# Fitting a nanobody to the helical face of a sigma factor

The surface this nanobody covers is built mainly from helices, where aromatic and aliphatic side chains lie alongside polar and charged ones. It belongs to RNA polymerase subunit sigma-70 from Flavobacteriaceae, and the sequence shown may be one domain of that protein. Every structure and binding effect described here is computed rather than measured.

Target sequence: MKNKDKEIDTKLILDYQSGKSSAFIVLVKRWHVGFCKLACFYVKDRDVAKDIAQESWTIIYNKLEDLKDPMKFKSWAISIVTRRAIDFLRAQEREQKRKIEYQALVSNNQDETEGDREEIKRILLQEIQKLSSDHQQVLQLFYVESYSLKEIGNTLGISVGTTKSRLFHAREQLKKVILKYRKNGRI

Starting nanobody: QVQLVESGGGVVQPGRSLRLSCAASGSIILIFSMGWYRQAPGKQRELVASIVALDDETNYADSVKGRFTISRDNSKNTMYLQMNSLKPEDTAVYYCYAKALSGGGGGGARAETYWGQGTQVTVSS

Predicted structure:
């Protein structure tokens, strides 16, 4: 029944492009569960998969007027969902590498005394206090409380994407402090 | 813009019930999910309950399971939280939220989380 799906999707897209905005919601209801399952195949997490599907629908909505051949909707939309899922996996891999590097950077003190380790910890805690409340919260939950990105998002009422962005910016600021400390010795 | 209007808060005795409502309005293209957070004084905001608009899947904090029920009126973009067997520890400001795709005028549609202003629930003898 794939040809029937193409006909239905084509009619919905043409109706939408002609100004019948309600056609978009019908299109979403037809495909949303399938897109969640597709995303979940990649990310293995139902909640993340739902976030990916939501991001994909935003992209689809904003680009739907530019879809020249409505018959290609399925393959076009699947490529968007797949791309978002793969991008999430690649970002997650980079985040895990950065977490390991941060932990190694903070713990890489075989040439340092116990007093030097406490001094670095104290300097980092002081610099964390200078960060915005949003950045402090994500650093505390991620590194101190060992929350996952999903748990942080649920706790703070923000998306996984927002969580990643806040962690990235907070980490970059702290990375500058650590590099300055190592360059100048002790701060 | 999307506006969320909460109602139904108040002061009640322990063991009683309240029903909160949250009505969404404005330039809404699609609601992905709605739910409730609460914040007691000096504490972080915590998720109470959520509902996925497209399939009505619900999620509850452990502290409210079996006592609270979230639901939606599909025809009105309105969400409800039925709070039964209220306890003093349920005292908080309750915020509704919605994750929605909105806009689409000249500036393109955006998916954002919208928050209500909050409604106070006080459970005291």
């Amino acid at each position: 029944m794939k040809n029937k799906d193409k006909e239905i999707d084509t009619k919905l897209i043409l109706d939408y492009q002609s100004g019948k905005s309600s056609a978009f919601i019908v299109l979403v209801k037809r495909w949303h569960v399938g897109f969640c399952k597709l995303a979940c195949f990649y990310v293995k997490d139902r909640d993340v998969a739902k976030d990916i599907a939501q991001e994909s629908w935003t992209i689809i909505y904003n680009k739907l007027e530019d879809l020249k051949d409505p018959m290609k909707f399925k393959s076009w939309a699947i490529s968007i969902v797949t791309r978002r899922a793969i991008d999430f996996l690649r970002a997650q891999e980079r985040e895990q590498k950065r977490k390991i590097e941060y932990q190694a950077l903070v713990s890489n003190n075989q040439d340092e005394t116990e007093g030097d380790r406490e001094e670095i910890k104290r300097i980092l805690l002081q610099e964390i206090q200078k960060l915005s409340s949003d950045h402090q919260q994500v650093l505390q939950l991620f590194y101190v409380e060992s929350y996952s990105l999903k748990e942080i998002g649920n706790t703070l009422g923000i998306s996984v994407g927002t969580t990643k962005s806040r962690l990235f910016h907070a980490r970059e600021q702290l990375k500058k402090v650590i590099l300055k400390y190592r360059k100048n010795g002790r701060i | 813009q999307v506006q969320l209007v909460e109602s139904g808060g108040g002061v009640v005795q322990p063991g009683r019930s309240l029903r909160l409502s949250c009505a969404a309005s404005g330039s809404i293209i699609l609601i992905f999910s709605m739910g409730w957070y609460r914040q007691a004084p000096g504490k972080q905001r915590e998720l109470v309950a959520s509902i996925v608009a497209l399939d009505d899947e619900t999620n509850y904090a452990d502290s409210v399971k079996g006592r609270f029920t979230i639901s939606r009126d599909n025809s009105k973009n309105t969400m409800y939280l039925q709070m039964n067997s209220l306890k003093p520890e349920d005292t908080a400001v309750y915020y509704c939220y919605a994750k929605a795709l909105s806009g689409g005028g000249g500036g393109g549609a955006r998916a954002e989380t919208y928050w209500g202003q909050g409604t106070q629930v006080t459970v005291s003898s």

Residues are numbered sequentially along each chain, without an antibody numbering scheme. In the starting model, binder CDR1 residues I29, L30 and F32 lie against target F24, V28, Q54, W57 and Y61. CDR2 reaches target V28 and H32, and its E57 forms salt bridges with target R46 and K50. CDR3 rests on target T58, Y61 and N62.

All edits are to the binder. Each mutant is compared with the parent sequence, meaning the best design up to that point.

## 1. L101M

L101M leaves predicted binding essentially unchanged. In CDR3, the leucine sits against target T58 and Y61. The longer, more flexible methionine keeps both and reaches target F24, while binder I29 loses its contact with that ring. One hydrophobic contact seems to have been traded for another, and the parent sequence stays.

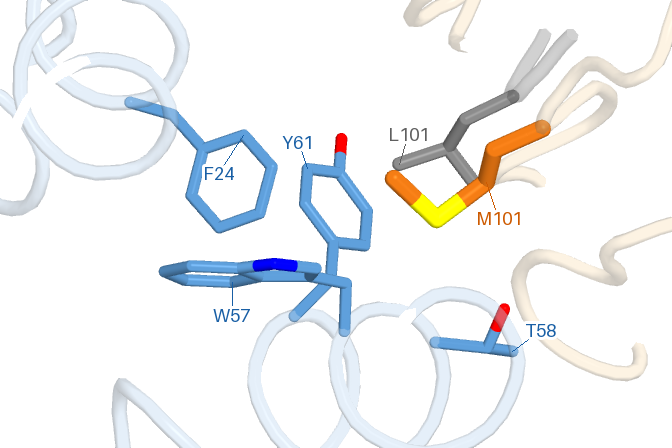
L101M near target F24, W57, T58 and Y61, with the old side chain in gray, the new one in orange and target residues in blue. Here and below, any dashes link polar atoms that lie close in one sampled model; the description keeps to bonds found in a majority of the models.

## 2. A109Q

With A109Q, predicted affinity is much lower. This CDR3 alanine lies against target Y61, and its backbone hydrogen-bonds to target N62. The mutant cannot be placed reliably on the target, so there are no new contacts to examine. A long polar side chain may not fit where the backbone approaches so closely. Alanine is retained.

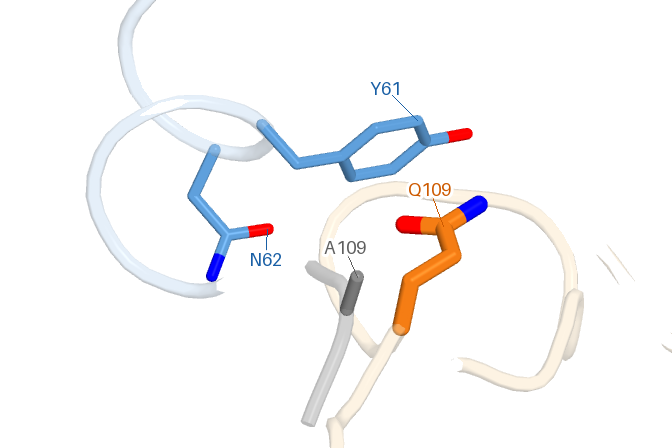
A109Q beside target Y61 and N62.

## 3. L54Y + L101I

L54Y + L101I is expected to be a far weaker binder. In CDR2, L54 touches target V28 and H32, but the tyrosine keeps only H32. In CDR3, the isoleucine leaves target T58 and Y61 for W57, and binder I29 also loses target F24. Packing thus thins in several places, though the blame cannot be divided between the edits. Neither is kept.

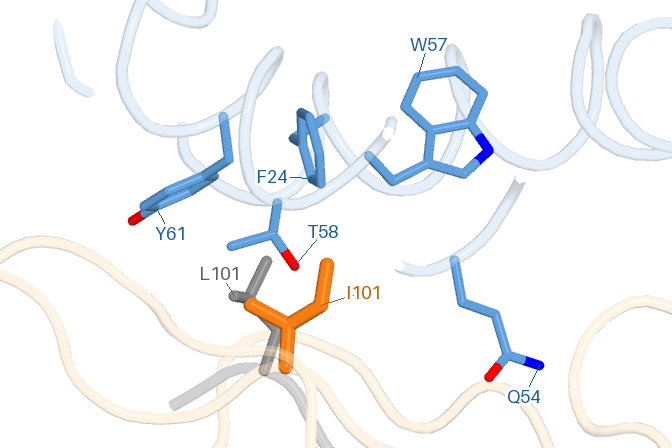
L101I among target F24, Q54, W57, T58 and Y61.

## 4. I29T

I29T is predicted to diminish binding. The CDR1 isoleucine spans two target rings, F24 and Y61, whereas threonine touches only Y61. Threonine is similarly branched but smaller and more polar, so it probably covers this aromatic patch less well. The parent sequence is unchanged.

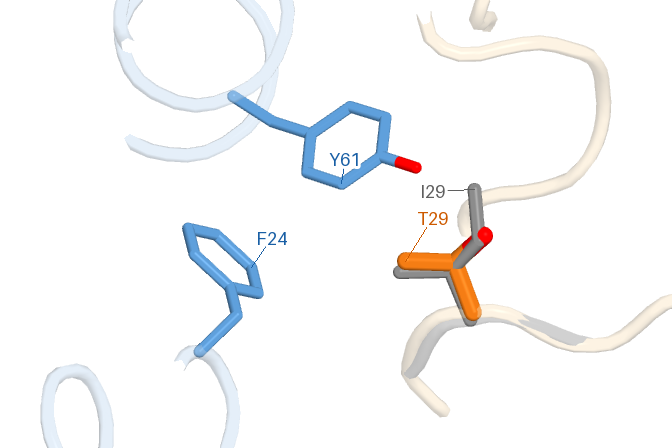
I29T with target F24 and Y61.

## 5. F32N

The F32N mutant is far less likely to bind, by the model. Binder F32, in CDR1, lies against target Q54 and W57, and with asparagine in its place no dependable binding arrangement emerges. A small amide offers little of the broad nonpolar surface that a phenyl ring presents to tryptophan, which suggests that the ring is an anchor. The edit is dropped.

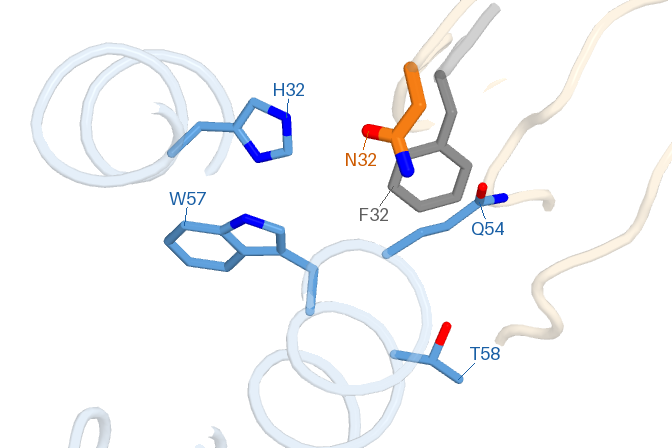
F32N near target H32, Q54, W57 and T58.

## 6. F32Y

Predicted affinity is about the same with F32Y. Tyrosine preserves the packing against target Q54 and W57 and adds hydrogen bonds to the backbone of Q54 and to both the backbone and side chain of T58. Binder K99 also gains a hydrogen bond to target Q54. These bonds may only repay the cost of taking polar groups out of water, leaving the ring as the useful part. The parent sequence keeps phenylalanine.

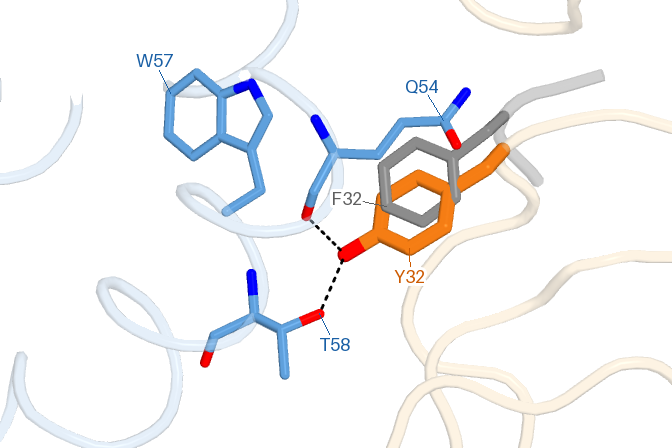
F32Y against target Q54, W57 and T58.

## 7. D55E

D55E is predicted to boost binding. The CDR2 aspartate has no lasting contact with the target, while glutamate, one methylene longer, just grazes target H32, C36 and K50. The extra reach may bring its negative charge closer to the histidine and lysine, although contacts this faint do not fully explain the gain. The mutant becomes the parent sequence.

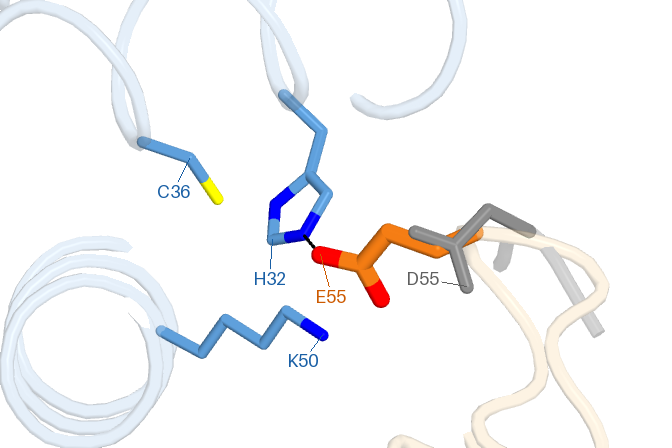
D55E near target H32, C36 and K50.

## 8. V52A + L54F

For V52A + L54F, predicted binding is stronger. Both edits are in CDR2, where neither valine nor alanine at position 52 holds a contact with the target. Binder F54 keeps the leucine's partners, target V28 and H32, and adds K29. Elsewhere, binder L30 takes over target F24 from I29, binder F32 gains target H32, and binder Y37 meets target N154.

A flat ring could cover this stretch of helix more fully, and the smaller alanine might help the loop settle, but neither edit is tested alone. The tyrosine in mutant 3 also came with a second edit, so the comparison cannot establish that its hydroxyl was harmful. Both V52A and L54F pass into the parent sequence.

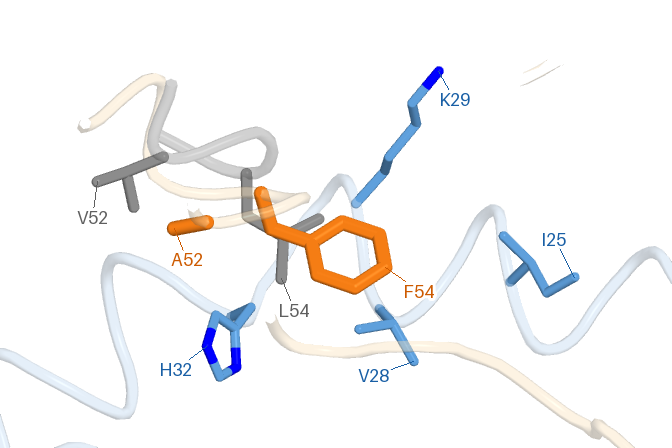
V52A + L54F with target I25, V28, K29 and H32.

## 9. L30Y

L30Y is predicted to diminish binding sharply. The CDR1 leucine now lies on target F24 and V28, and tyrosine keeps V28 but exchanges F24 for H32. Binder I29 regains target F24 and binder F54 picks up target V33. However, the hydrogen bond that binder E55 makes to target H32 in the parent sequence disappears, as do the links from binder Y37 and Q44 to target N154 and Y147, respectively. The larger ring seems to intrude on the area used by CDR2, and leucine stays.

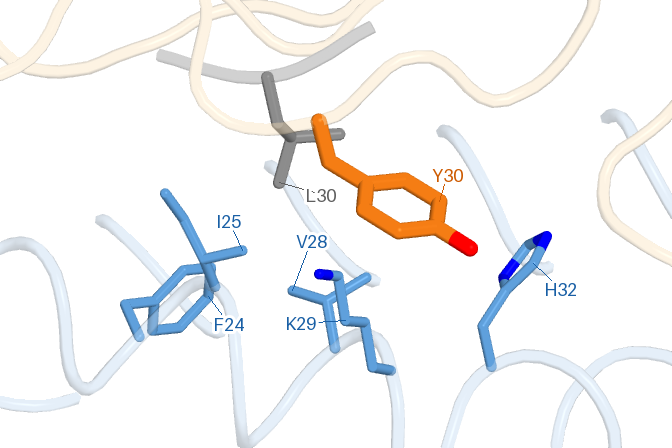
L30Y among target F24, I25, V28, K29 and H32.

## 10. I29M + L30Y

Predicted affinity is lower for I29M + L30Y. Methionine touches target Y61, as the isoleucine does, while tyrosine again leaves target F24, this time lying on V28, K29 and H32. Binder F54 shifts from target V28 and K29 to V33, C36 and R46, and binder Q44 loses its hydrogen bond to target Y147. The tyrosine appears to compete with F54 for space. The setback is smaller than with L30Y alone, for reasons the contacts leave unclear, and both edits are discarded.

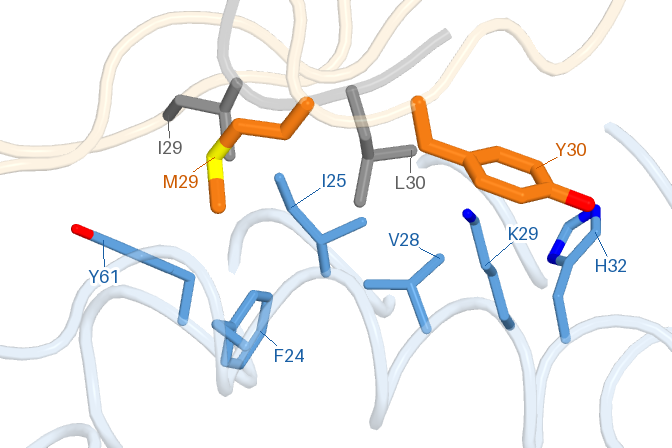
I29M + L30Y with target F24, I25, V28, K29, H32 and Y61.

## 11. I29F + E57T

I29F + E57T makes the nanobody much less likely to bind, by the model. In the parent sequence, binder I29 touches target Y61, and binder E57 pairs with target R46 and K50. The mutant yields no trustworthy complex. Threonine cannot form those salt bridges, and phenylalanine may crowd CDR1, so either edit or both could be responsible. Neither is carried forward.

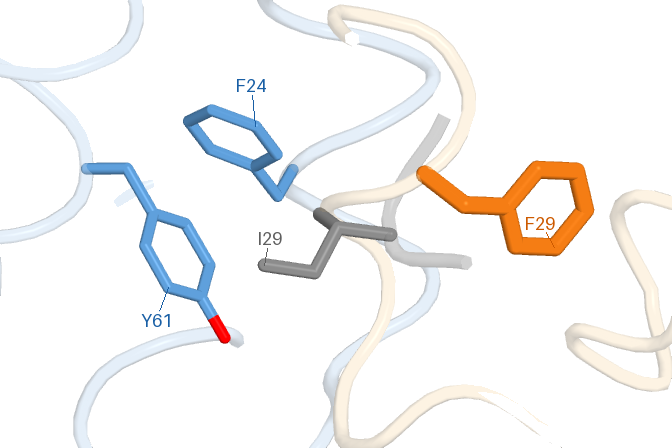
I29F beside target F24 and Y61.

## 12. A111L

The A111L mutant is expected to be a stronger binder. In the parent sequence, this CDR3 alanine makes a backbone hydrogen bond to target T58. Leucine instead lies against target Q54 and E55, and binder K99 gains a hydrogen bond to Q54. Polar side chains have nonpolar stems, which probably give the leucine a surface to cover.

The gain comes even though binder Y37, Q44 and L101 lose their respective contacts with target N154, Y147 and F24, suggesting that these are dispensable. A111L joins the parent sequence.

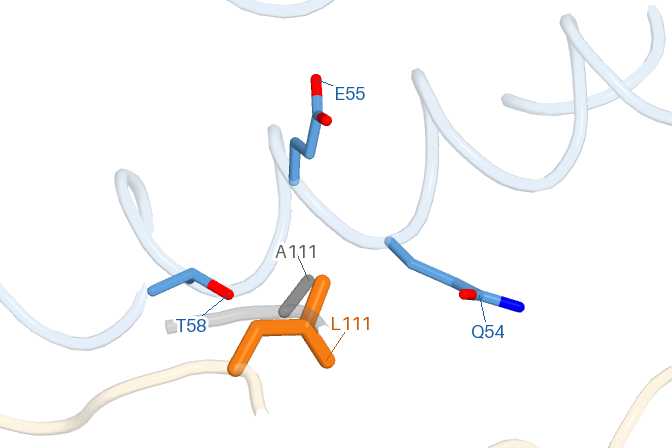
A111L against target Q54, E55 and T58.

## 13. L30W + F32P

Predicted binding is weaker with L30W + F32P. Tryptophan leaves target F24 and spreads across I25, V28, H32, Q54 and W57. Proline keeps only Q54 of the phenylalanine's three target partners, giving up H32 and W57. Binder L101 regains target F24, but binder E55 loses both its hydrogen bond and its packing with target H32.

The tryptophan may partly fill the space vacated by phenylalanine while disturbing CDR2, and proline may also alter the loop backbone. Their effects cannot be separated, and the parent sequence stands.

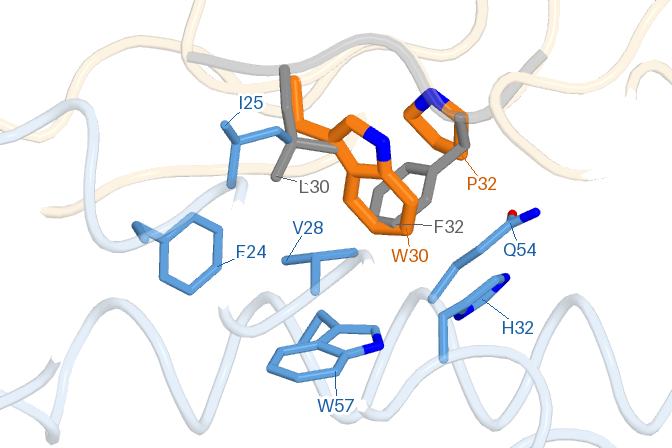
L30W + F32P among target F24, I25, V28, H32, Q54 and W57.

## 14. F32K + L111N

F32K + L111N is expected to be a much weaker binder. The pair removes the CDR1 ring from target H32, Q54 and W57 and the CDR3 leucine from target Q54 and E55, and the model finds no convincing fit. Replacing both hydrophobic groups around target Q54 with charged or polar ones plausibly undermines the interface. This agrees with F32N, although it isolates neither edit, and both are set aside.

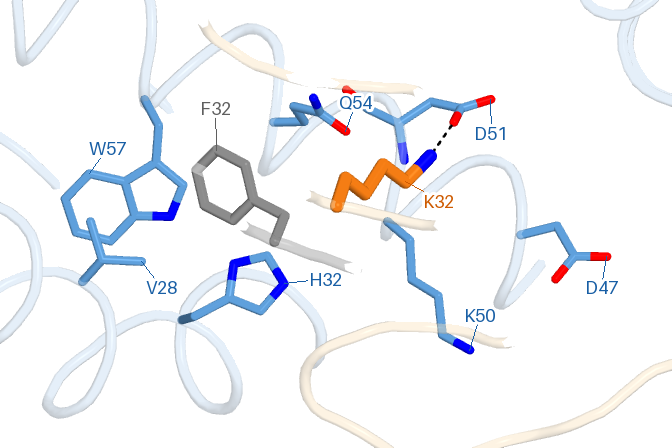
F32K with target V28, H32, D47, K50, D51, Q54 and W57.

## 15. A109M

A109M lowers predicted affinity. Methionine lies against target Y61 and N62, but the backbone hydrogen bond that alanine makes to N62 is gone. Since both polar glutamine and nonpolar methionine fare worse here, size is the likelier problem: a long side chain may hold the loop away from the helix. Alanine remains.

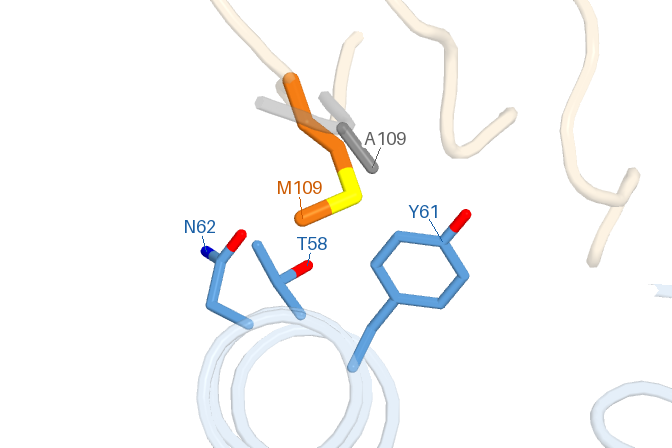
A109M near target T58, Y61 and N62.

## 16. G108L

G108L has no appreciable effect on predicted binding. The CDR3 glycine only brushes target N62, whereas leucine makes a definite contact with it. There is apparently room for a side chain, but little to gain from covering this polar residue. The parent sequence is retained.

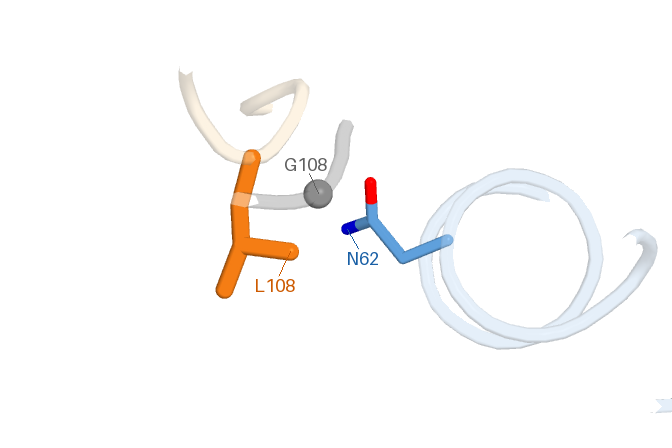
G108L beside target N62.

## What this target wants from a binder

The best design is mutant 12, which carries V52A + L54F + D55E + A111L. Its predicted binding is much stronger than that of the starting nanobody, and its interface is modelled with confidence.

Final nanobody: QVQLVESGGGVVQPGRSLRLSCAASGSIILIFSMGWYRQAPGKQRELVASIAAFEDETNYADSVKGRFTISRDNSKNTMYLQMNSLKPEDTAVYYCYAKALSGGGGGGARLETYWGQGTQVTVSS

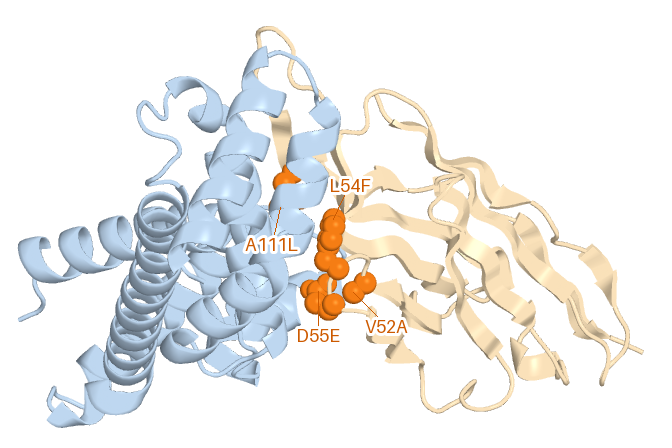
The whole final complex, with the target in pale blue, the binder in pale orange and side chains that differ from the start as orange spheres.

The predictions favor a hydrophobic center flanked by complementary charges. In CDR1, binder position 32 needs an aromatic ring, phenylalanine or tyrosine, against target Q54 and W57. Aliphatic I29 and L30 suit the patch formed by target F24, V28 and Y61.

In CDR2, the favored combination pairs A52 with F54, whose ring covers target V28, K29 and H32. Binder position 55 prefers glutamate, which hydrogen-bonds to target H32 in the final model. Binder E57 retains its salt bridges to target R46 and K50, though their value is never tested alone.

In CDR3, leucine or methionine at 101 covers target T58 and Y61, and leucine at 111 covers target Q54 and E55. Binder K99, never edited, forms a salt bridge with target D51 and a hydrogen bond with Q54. Position 109 does best as alanine, with its backbone bonded to target N62.

The predictions argue against large rings at binder position 30, small polar residues at 29 or 32, and long side chains at 109. They also give no reason to add contacts for their own sake, since neither the hydrogen bonds of F32Y nor the packing of G108L improves predicted binding.